The starting design is a 75-residue minibinder that rests its first and third helices against GTP pyrophosphokinase from Cardinium. All structures and binding effects described here are predicted by computation, and none is measured in a laboratory.

Target sequence, possibly one domain of the protein: MEVAKLLLEATQDPDTILAGLLHDIVEDTSVTLPQIELMYGNEVTSIVDKITHYNTNGYPWKWDNAAAQNILDACSDILVIQVKLADRLHNMRTLFARKPSDQQRIAQETLAFYIPWGTKHHVPQQWLTEMQQICEKILK

Starting binder: MDLDAFLRRVKAALALAQAKKAYLEAIIEAIANGDPNAREQEKGPKPPSEYLAGTKDQIRDVTAFRDLLRRKIAQ

A model of the two together, with the target as the first chain:
Amino acid sequence: MEVAKLLLEATQDPDTILAGLLHDIVEDTSVTLPQIELMYGNEVTSIVDKITHYNTNGYPWKWDNAAAQNILDACSDILVIQVKLADRLHNMRTLFARKPSDQQRIAQETLAFYIPWGTKHHVPQQWLTEMQQICEKILK
Amino acid sequence: MDLDAFLRRVKAALALAQAKKAYLEAIIEAIANGDPNAREQEKGPKPPSEYLAGTKDQIRDVTAFRDLLRRKIAQ
Repeated sequence: MEVAKLLLEATQDPDTILAGLLHDIVEDTSVTLPQIELMYGNEVTSIVDKITHYNTNGYPWKWDNAAAQNILDACSDILVIQVKLADRLHNMRTLFARKPSDQQRIAQETLAFYIPWGTKHHVPQQWLTEMQQICEKILK
Repeated sequence: MDLDAFLRRVKAALALAQAKKAYLEAIIEAIANGDPNAREQEKGPKPPSEYLAGTKDQIRDVTAFRDLLRRKIAQ
């Protein structure tokens, strides 16, 4: 739900917003792409499929952040980029519940890759500003 | 964007997810009662209870988003 709220700030495309609501459901639950197509239509399903393709949970790059970042940096699909950055900001908003070592690592990754990547692809400036502020609090 | 048209799509998707939930609940009940036709569902890649849990999570999330859209339209 929080990712969909962020996407309302970035886009007027209902299919992208619905895909953001569903972005992890295929990977985290038993819901399948055919079930999503039945429930939400084929355009939403196409976006969810693309997002799943760029997630690393079952891919060989899961343990290599540099390789995963190279795959994301090669992505030119603005819909996928918007969903991934909204998800990153949402995770940043809940970061203080994580172990301090995870907070440091995630803040460093956000500064080094995600903020420049979002800037390059013109995601909302308020997203980038909030990510920066969270990183600064963590990395004092 | 046409928020009223978008809300109608979200409501339709929620209704389908709720129908899927009811179907899965019926299958689980039938398996518990020993119905041999329902046991063929146990031979799929995942048990019906896992599909039900995912469907419940989907319903919760889509319901919350529907309510958000209703508030946004009312503004």

The binder's M1 and F6 lie against a patch around target I17, and its first helix continues past target D15, Y40 and M39. Binder K46, E50 and Y51 meet the target loop around S30. Along the third helix, binder Q58 and V62 reach target Y40, while the binder's A64, F65, L68 and K72 face the target's N-terminal region. Each round makes one replacement in the baseline, the best binder so far.

What happens with R9P, in the binder's first helix? Predicted binding is weaker. Arginine forms a salt bridge with target D15, which proline cannot make, and proline may also distort the helix. The variant cannot be placed reliably on the target, so both explanations are inferences.

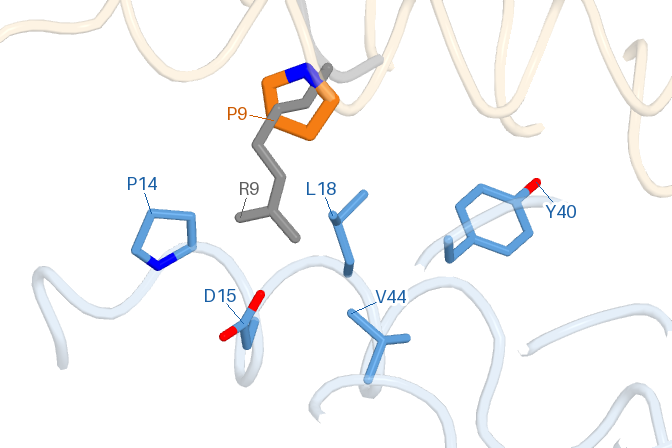
R9P is overlaid on the earlier pose, with the old side chain in gray, the new one in orange, and target residues including D15, L18 and Y40 in blue. Only one of the repeated predictions is pictured each time, with dashes for its possible hydrogen bonds; a bond that most other predictions lack is treated as absent in the text.

How does M1N, at the binder's N-terminus, fare? It is expected to hurt. Methionine lies against target Q12 and I17. The new contacts are uncertain, but a shorter, polar asparagine probably covers the nonpolar I17 less well.

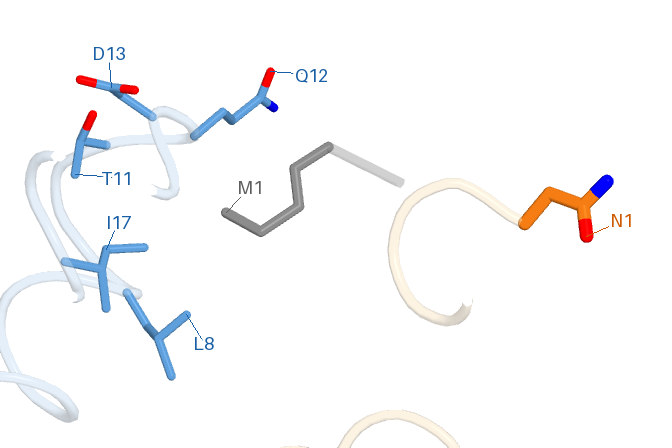
M1N is laid onto the earlier pose beside target L8, Q12 and I17.

What does R9K do? The modelled interaction gets weaker. Lysine keeps the positive charge but may not match arginine's reach or hydrogen-bonding geometry at target D15. There is no dependable model of the complex to confirm this.

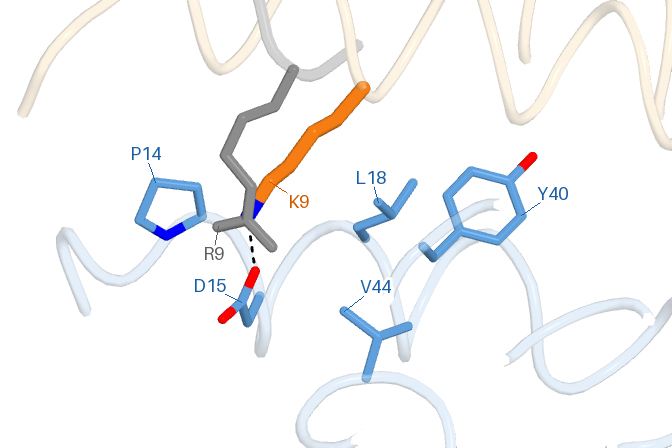
R9K is shown with target P14, D15, L18 and Y40.

What follows from F6G, in the first helix? The predicted effect is negative. The phenylalanine ring covers target P14, I17 and L18. How the variant sits is unclear, but glycine presumably leaves this nonpolar patch bare and makes the helix less stable.

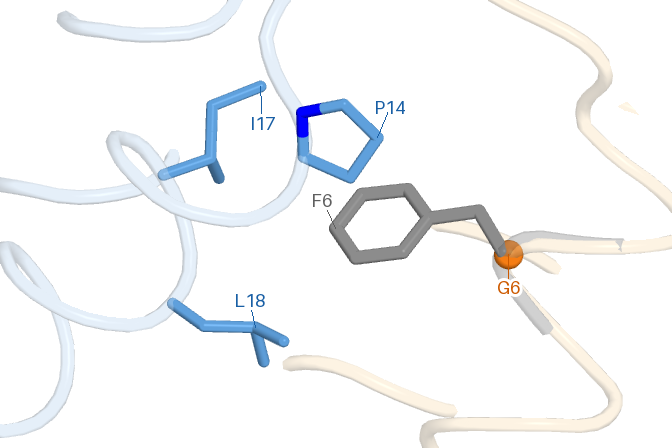
F6G is superimposed on the earlier pose, facing target P14, I17 and L18.

How does M1S compare with the baseline? This variant is expected to be a weaker binder. Its placement is uncertain, though serine, like asparagine, seems too short and polar to reproduce methionine's contact with target Q12 and I17.

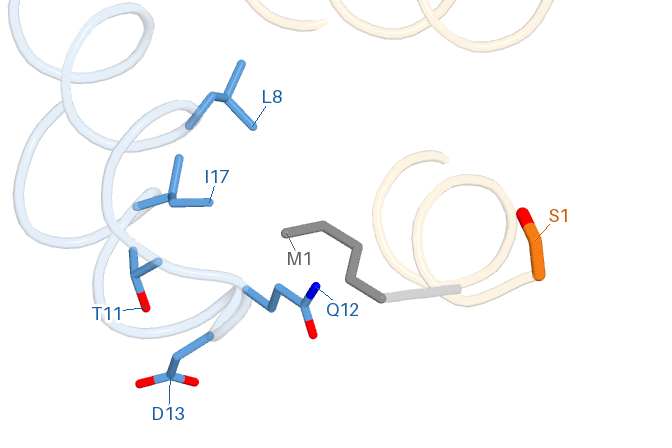
M1S is overlaid on the earlier pose near target T11, Q12 and I17.

Does K46R, in a binder loop, make a difference? Predicted binding is about the same, so lysine stays. It hydrogen-bonds to the backbone of target T29 and leans on S30. Arginine could plausibly do likewise, although its contacts cannot be assigned with confidence.

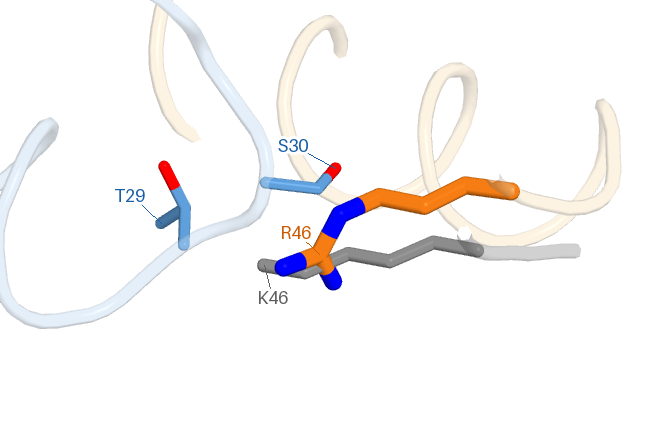
K46R appears next to target T29 and S30.

What about F65E, in the third helix? Predicted binding is weaker. Phenylalanine nestles among target A4, L8, I17 and L21, all of them nonpolar. The variant's position on the target is in doubt, but burying a charged glutamate in this site would probably be costly.

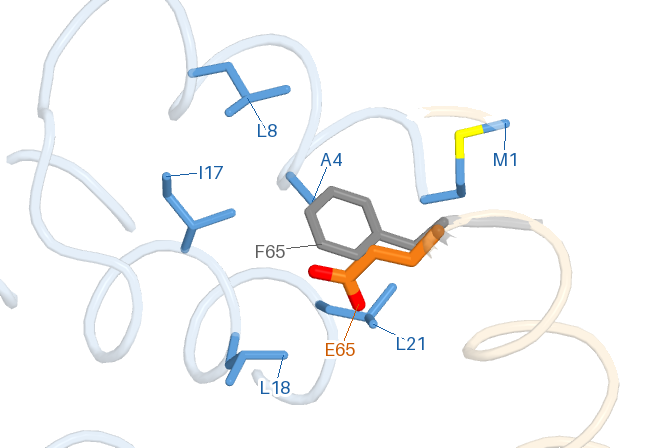
F65E is overlaid on the earlier pose among target A4, L8, I17 and L21.

What is the effect of A64Y, one position earlier? The modelled interaction weakens. Alanine sits against the target's M1, where a tyrosine ring may be too bulky. Without a trustworthy structure for the variant, crowding remains a guess.

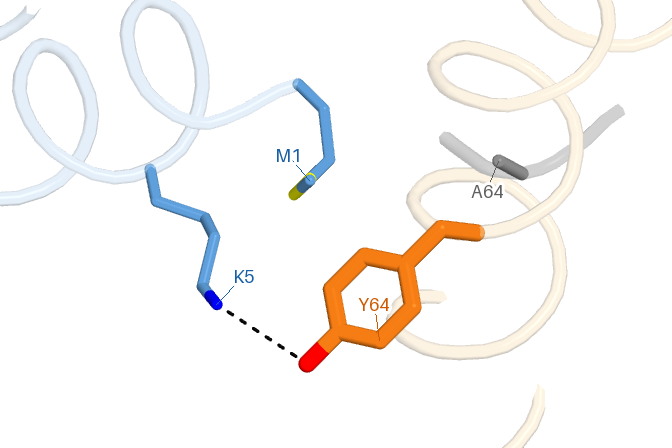
A64Y is shown with target M1 and K5.

And K20I, in the first helix? This replacement is expected to hurt, leaving the starting design as the baseline. Lysine lies along target Q35 and M39. The variant's arrangement is unresolved, but a branched, wholly nonpolar side chain may suit these partly polar surroundings poorly.

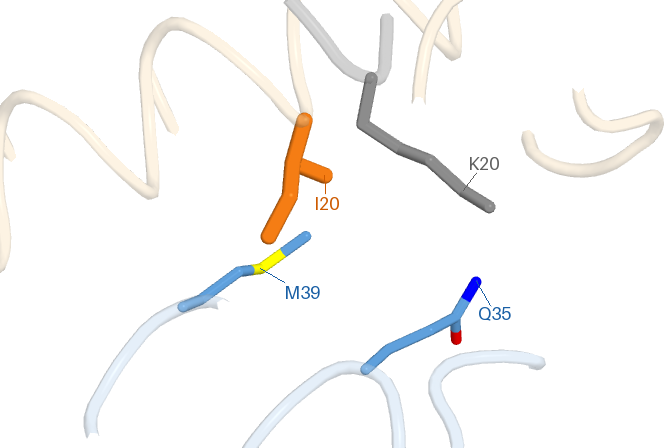
K20I is laid onto the earlier pose beside target Q35 and M39.

What comes of D61N, in the third helix? Predicted binding is stronger, and N61 joins the baseline. Aspartate only grazes target M1 and L21, and asparagine only grazes L21, so the contacts do not explain the gain. One possibility is that a neutral side chain costs less than a charged one to hold near a nonpolar surface.

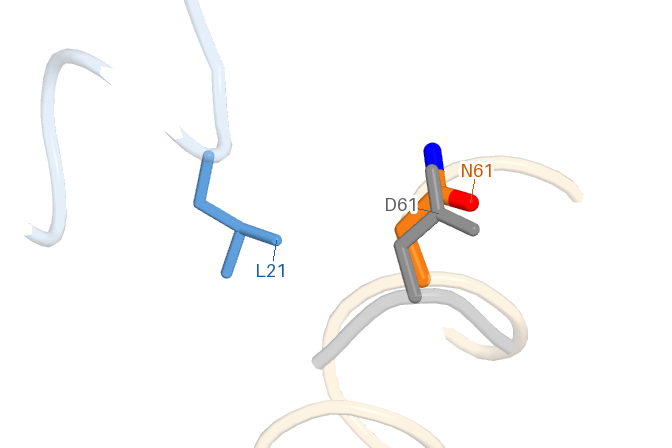
D61N is shown near target L21.

How does Q58L, a turn away on the same helix, turn out? The modelled interaction gets much stronger, and L58 is carried forward with N61. Glutamine contacts target I25 and Y40 and hydrogen-bonds to the latter, whereas leucine rests against I25 and T29. A nonpolar side chain of this size probably suits the surface around I25 well enough to outweigh the lost bond.

Other contacts shift too. Binder R9 now hydrogen-bonds to target Y40 through its own backbone and loses its bond to the backbone of Y40. Binder M1 and A13 stop resting against target Q12 and Y40, respectively.

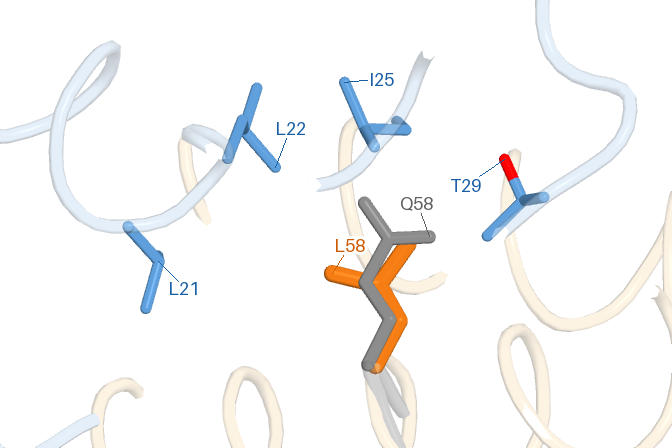
Q58L is shown with the old binder laid onto the new pose, among target L21, L22, I25 and T29.

What happens when Y51F removes a hydroxyl group from the third helix? The predicted effect is negative. Both rings lie against target D28, T29 and S30, and binder K20 gains a contact with S30, so the contacts offer no clear cause. The hydroxyl may simply suit this polar stretch of the target.

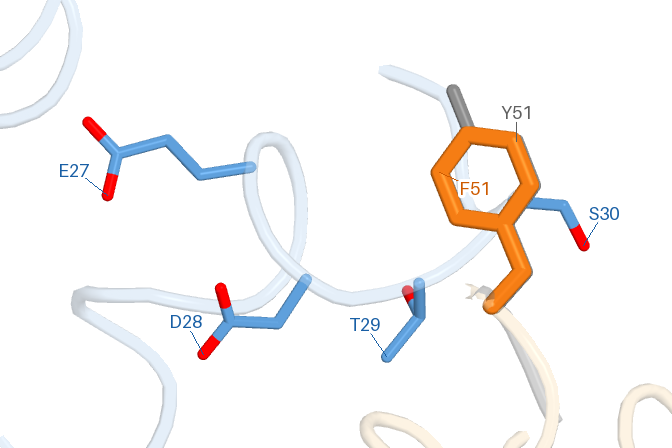
Y51F is drawn alongside target E27, D28, T29 and S30.

Where does F65L, also in the third helix, leave the design? Predicted binding is far weaker. Phenylalanine spans target M1, A4, L8, I17 and L21. The variant has no reliable modelled position, but leucine is likely too small to fill this broad hydrophobic site.

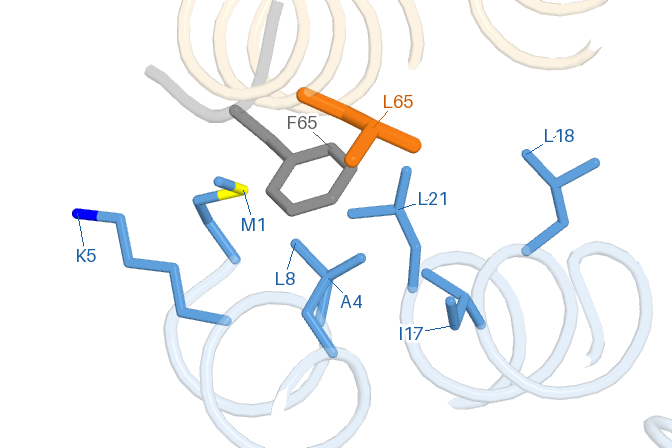
F65L is shown with target M1, A4, L8, I17 and L21.

How does the design respond to K20D? The replacement is expected to help, and D20 enters the baseline alongside L58 and N61. At this stage lysine touches target V31 and hydrogen-bonds to Q35. Aspartate instead sits against target S30 and V31 and hydrogen-bonds to both the backbone and the side chain of S30, which probably holds this loop more firmly. Binder K43 and T55 also gain contacts with target S30 and T29, respectively, while binder Y51 loses its contact with S30.

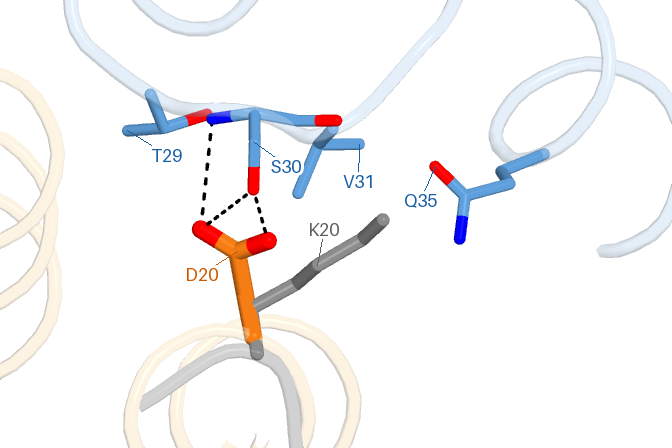
K20D is shown beside target T29, S30, V31 and Q35.

What is the result of N61S? The modelled interaction is essentially unchanged, and the baseline keeps asparagine. Both side chains now touch the target's M1, and serine adds a hydrogen bond to its backbone without any clear benefit. This fits the idea that being uncharged matters more here than making a particular bond.

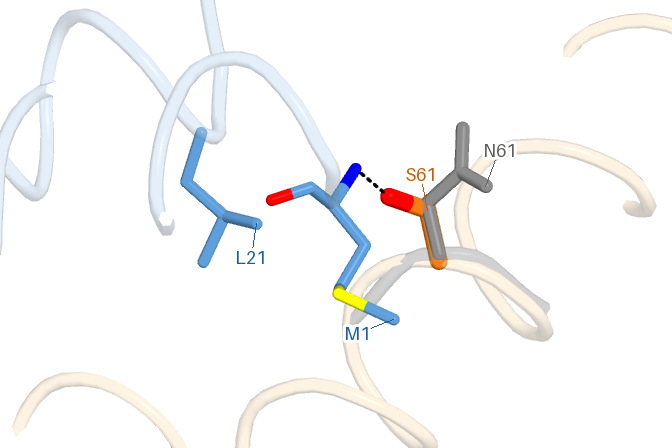
N61S appears with target M1 and L21.

How does T55Q, in the third helix, fare? The variant is expected to be a weaker binder. Threonine and glutamine both lie against target T29, so the local contact does not account for the difference. Elsewhere, binder R9 loses its backbone hydrogen bond to target Y40 and binder A12 parts from target M39 and Y40, while binder A13 and Y51 regain contact with target Y40 and S30, respectively. The longer side chain may nudge the binder into a poorer fit.

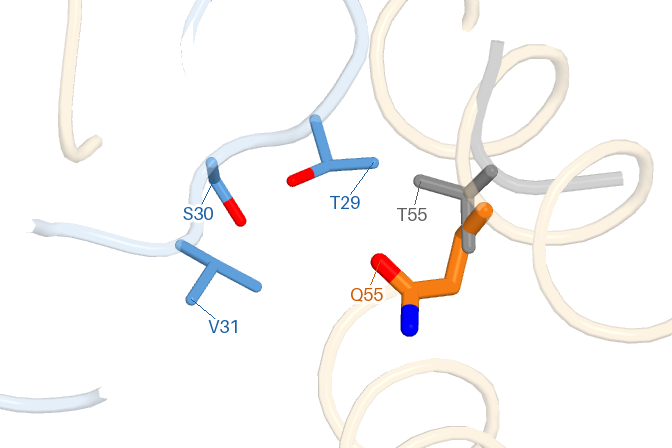
T55Q is drawn next to target T29, S30 and V31.

What does L58Y do? The predicted effect is strongly negative. Leucine rests on target I25, while tyrosine contacts target D24 and I25 and hydrogen-bonds to the backbone of L21. Binder F65 gains target K5 but loses I17, and target D28 loses both its salt bridge with binder K46 and its contact with binder Y51. The large ring seems to make its own contacts at the expense of those on either side.

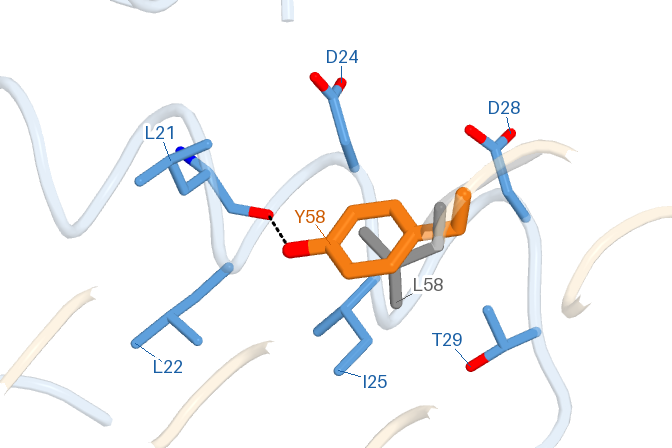
L58Y is shown among target L21, D24, I25 and D28.

The best design overall combines D61N, Q58L and K20D, and it is expected to be a far stronger binder than the start.

Final binder: MDLDAFLRRVKAALALAQADKAYLEAIIEAIANGDPNAREQEKGPKPPSEYLAGTKDLIRNVTAFRDLLRRKIAQ

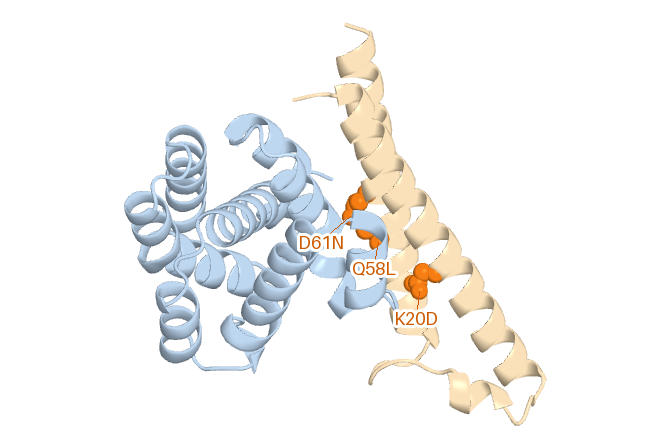
The whole final complex is shown with the target in pale blue, the binder in pale orange, and the side chains that differ from the start as orange spheres.

The predictions favor a binder that covers this target's nonpolar helical surface with side chains of matching size. On the binder's third helix, that means phenylalanine at 65 against target A4, L8, I17 and L21, leucine at 58 against target I25, a small residue at 64, and an uncharged asparagine or serine at 61. Near the binder's N-terminus, they favor methionine at 1 and phenylalanine at 6 over target P14 and I17, with arginine at 9 pairing with target D15. The target's polar stretch around S30 is best met by polar binder residues: aspartate at 20, lysine or arginine at 46, tyrosine at 51 and threonine at 55.

The same predictions argue most strongly against leucine at binder position 65 and against tyrosine or glutamine at 58. They also disfavor a negative charge at 61 or 65, short polar residues at 1, glycine at 6, proline or lysine at 9, isoleucine at 20, phenylalanine at 51, glutamine at 55 and tyrosine at 64.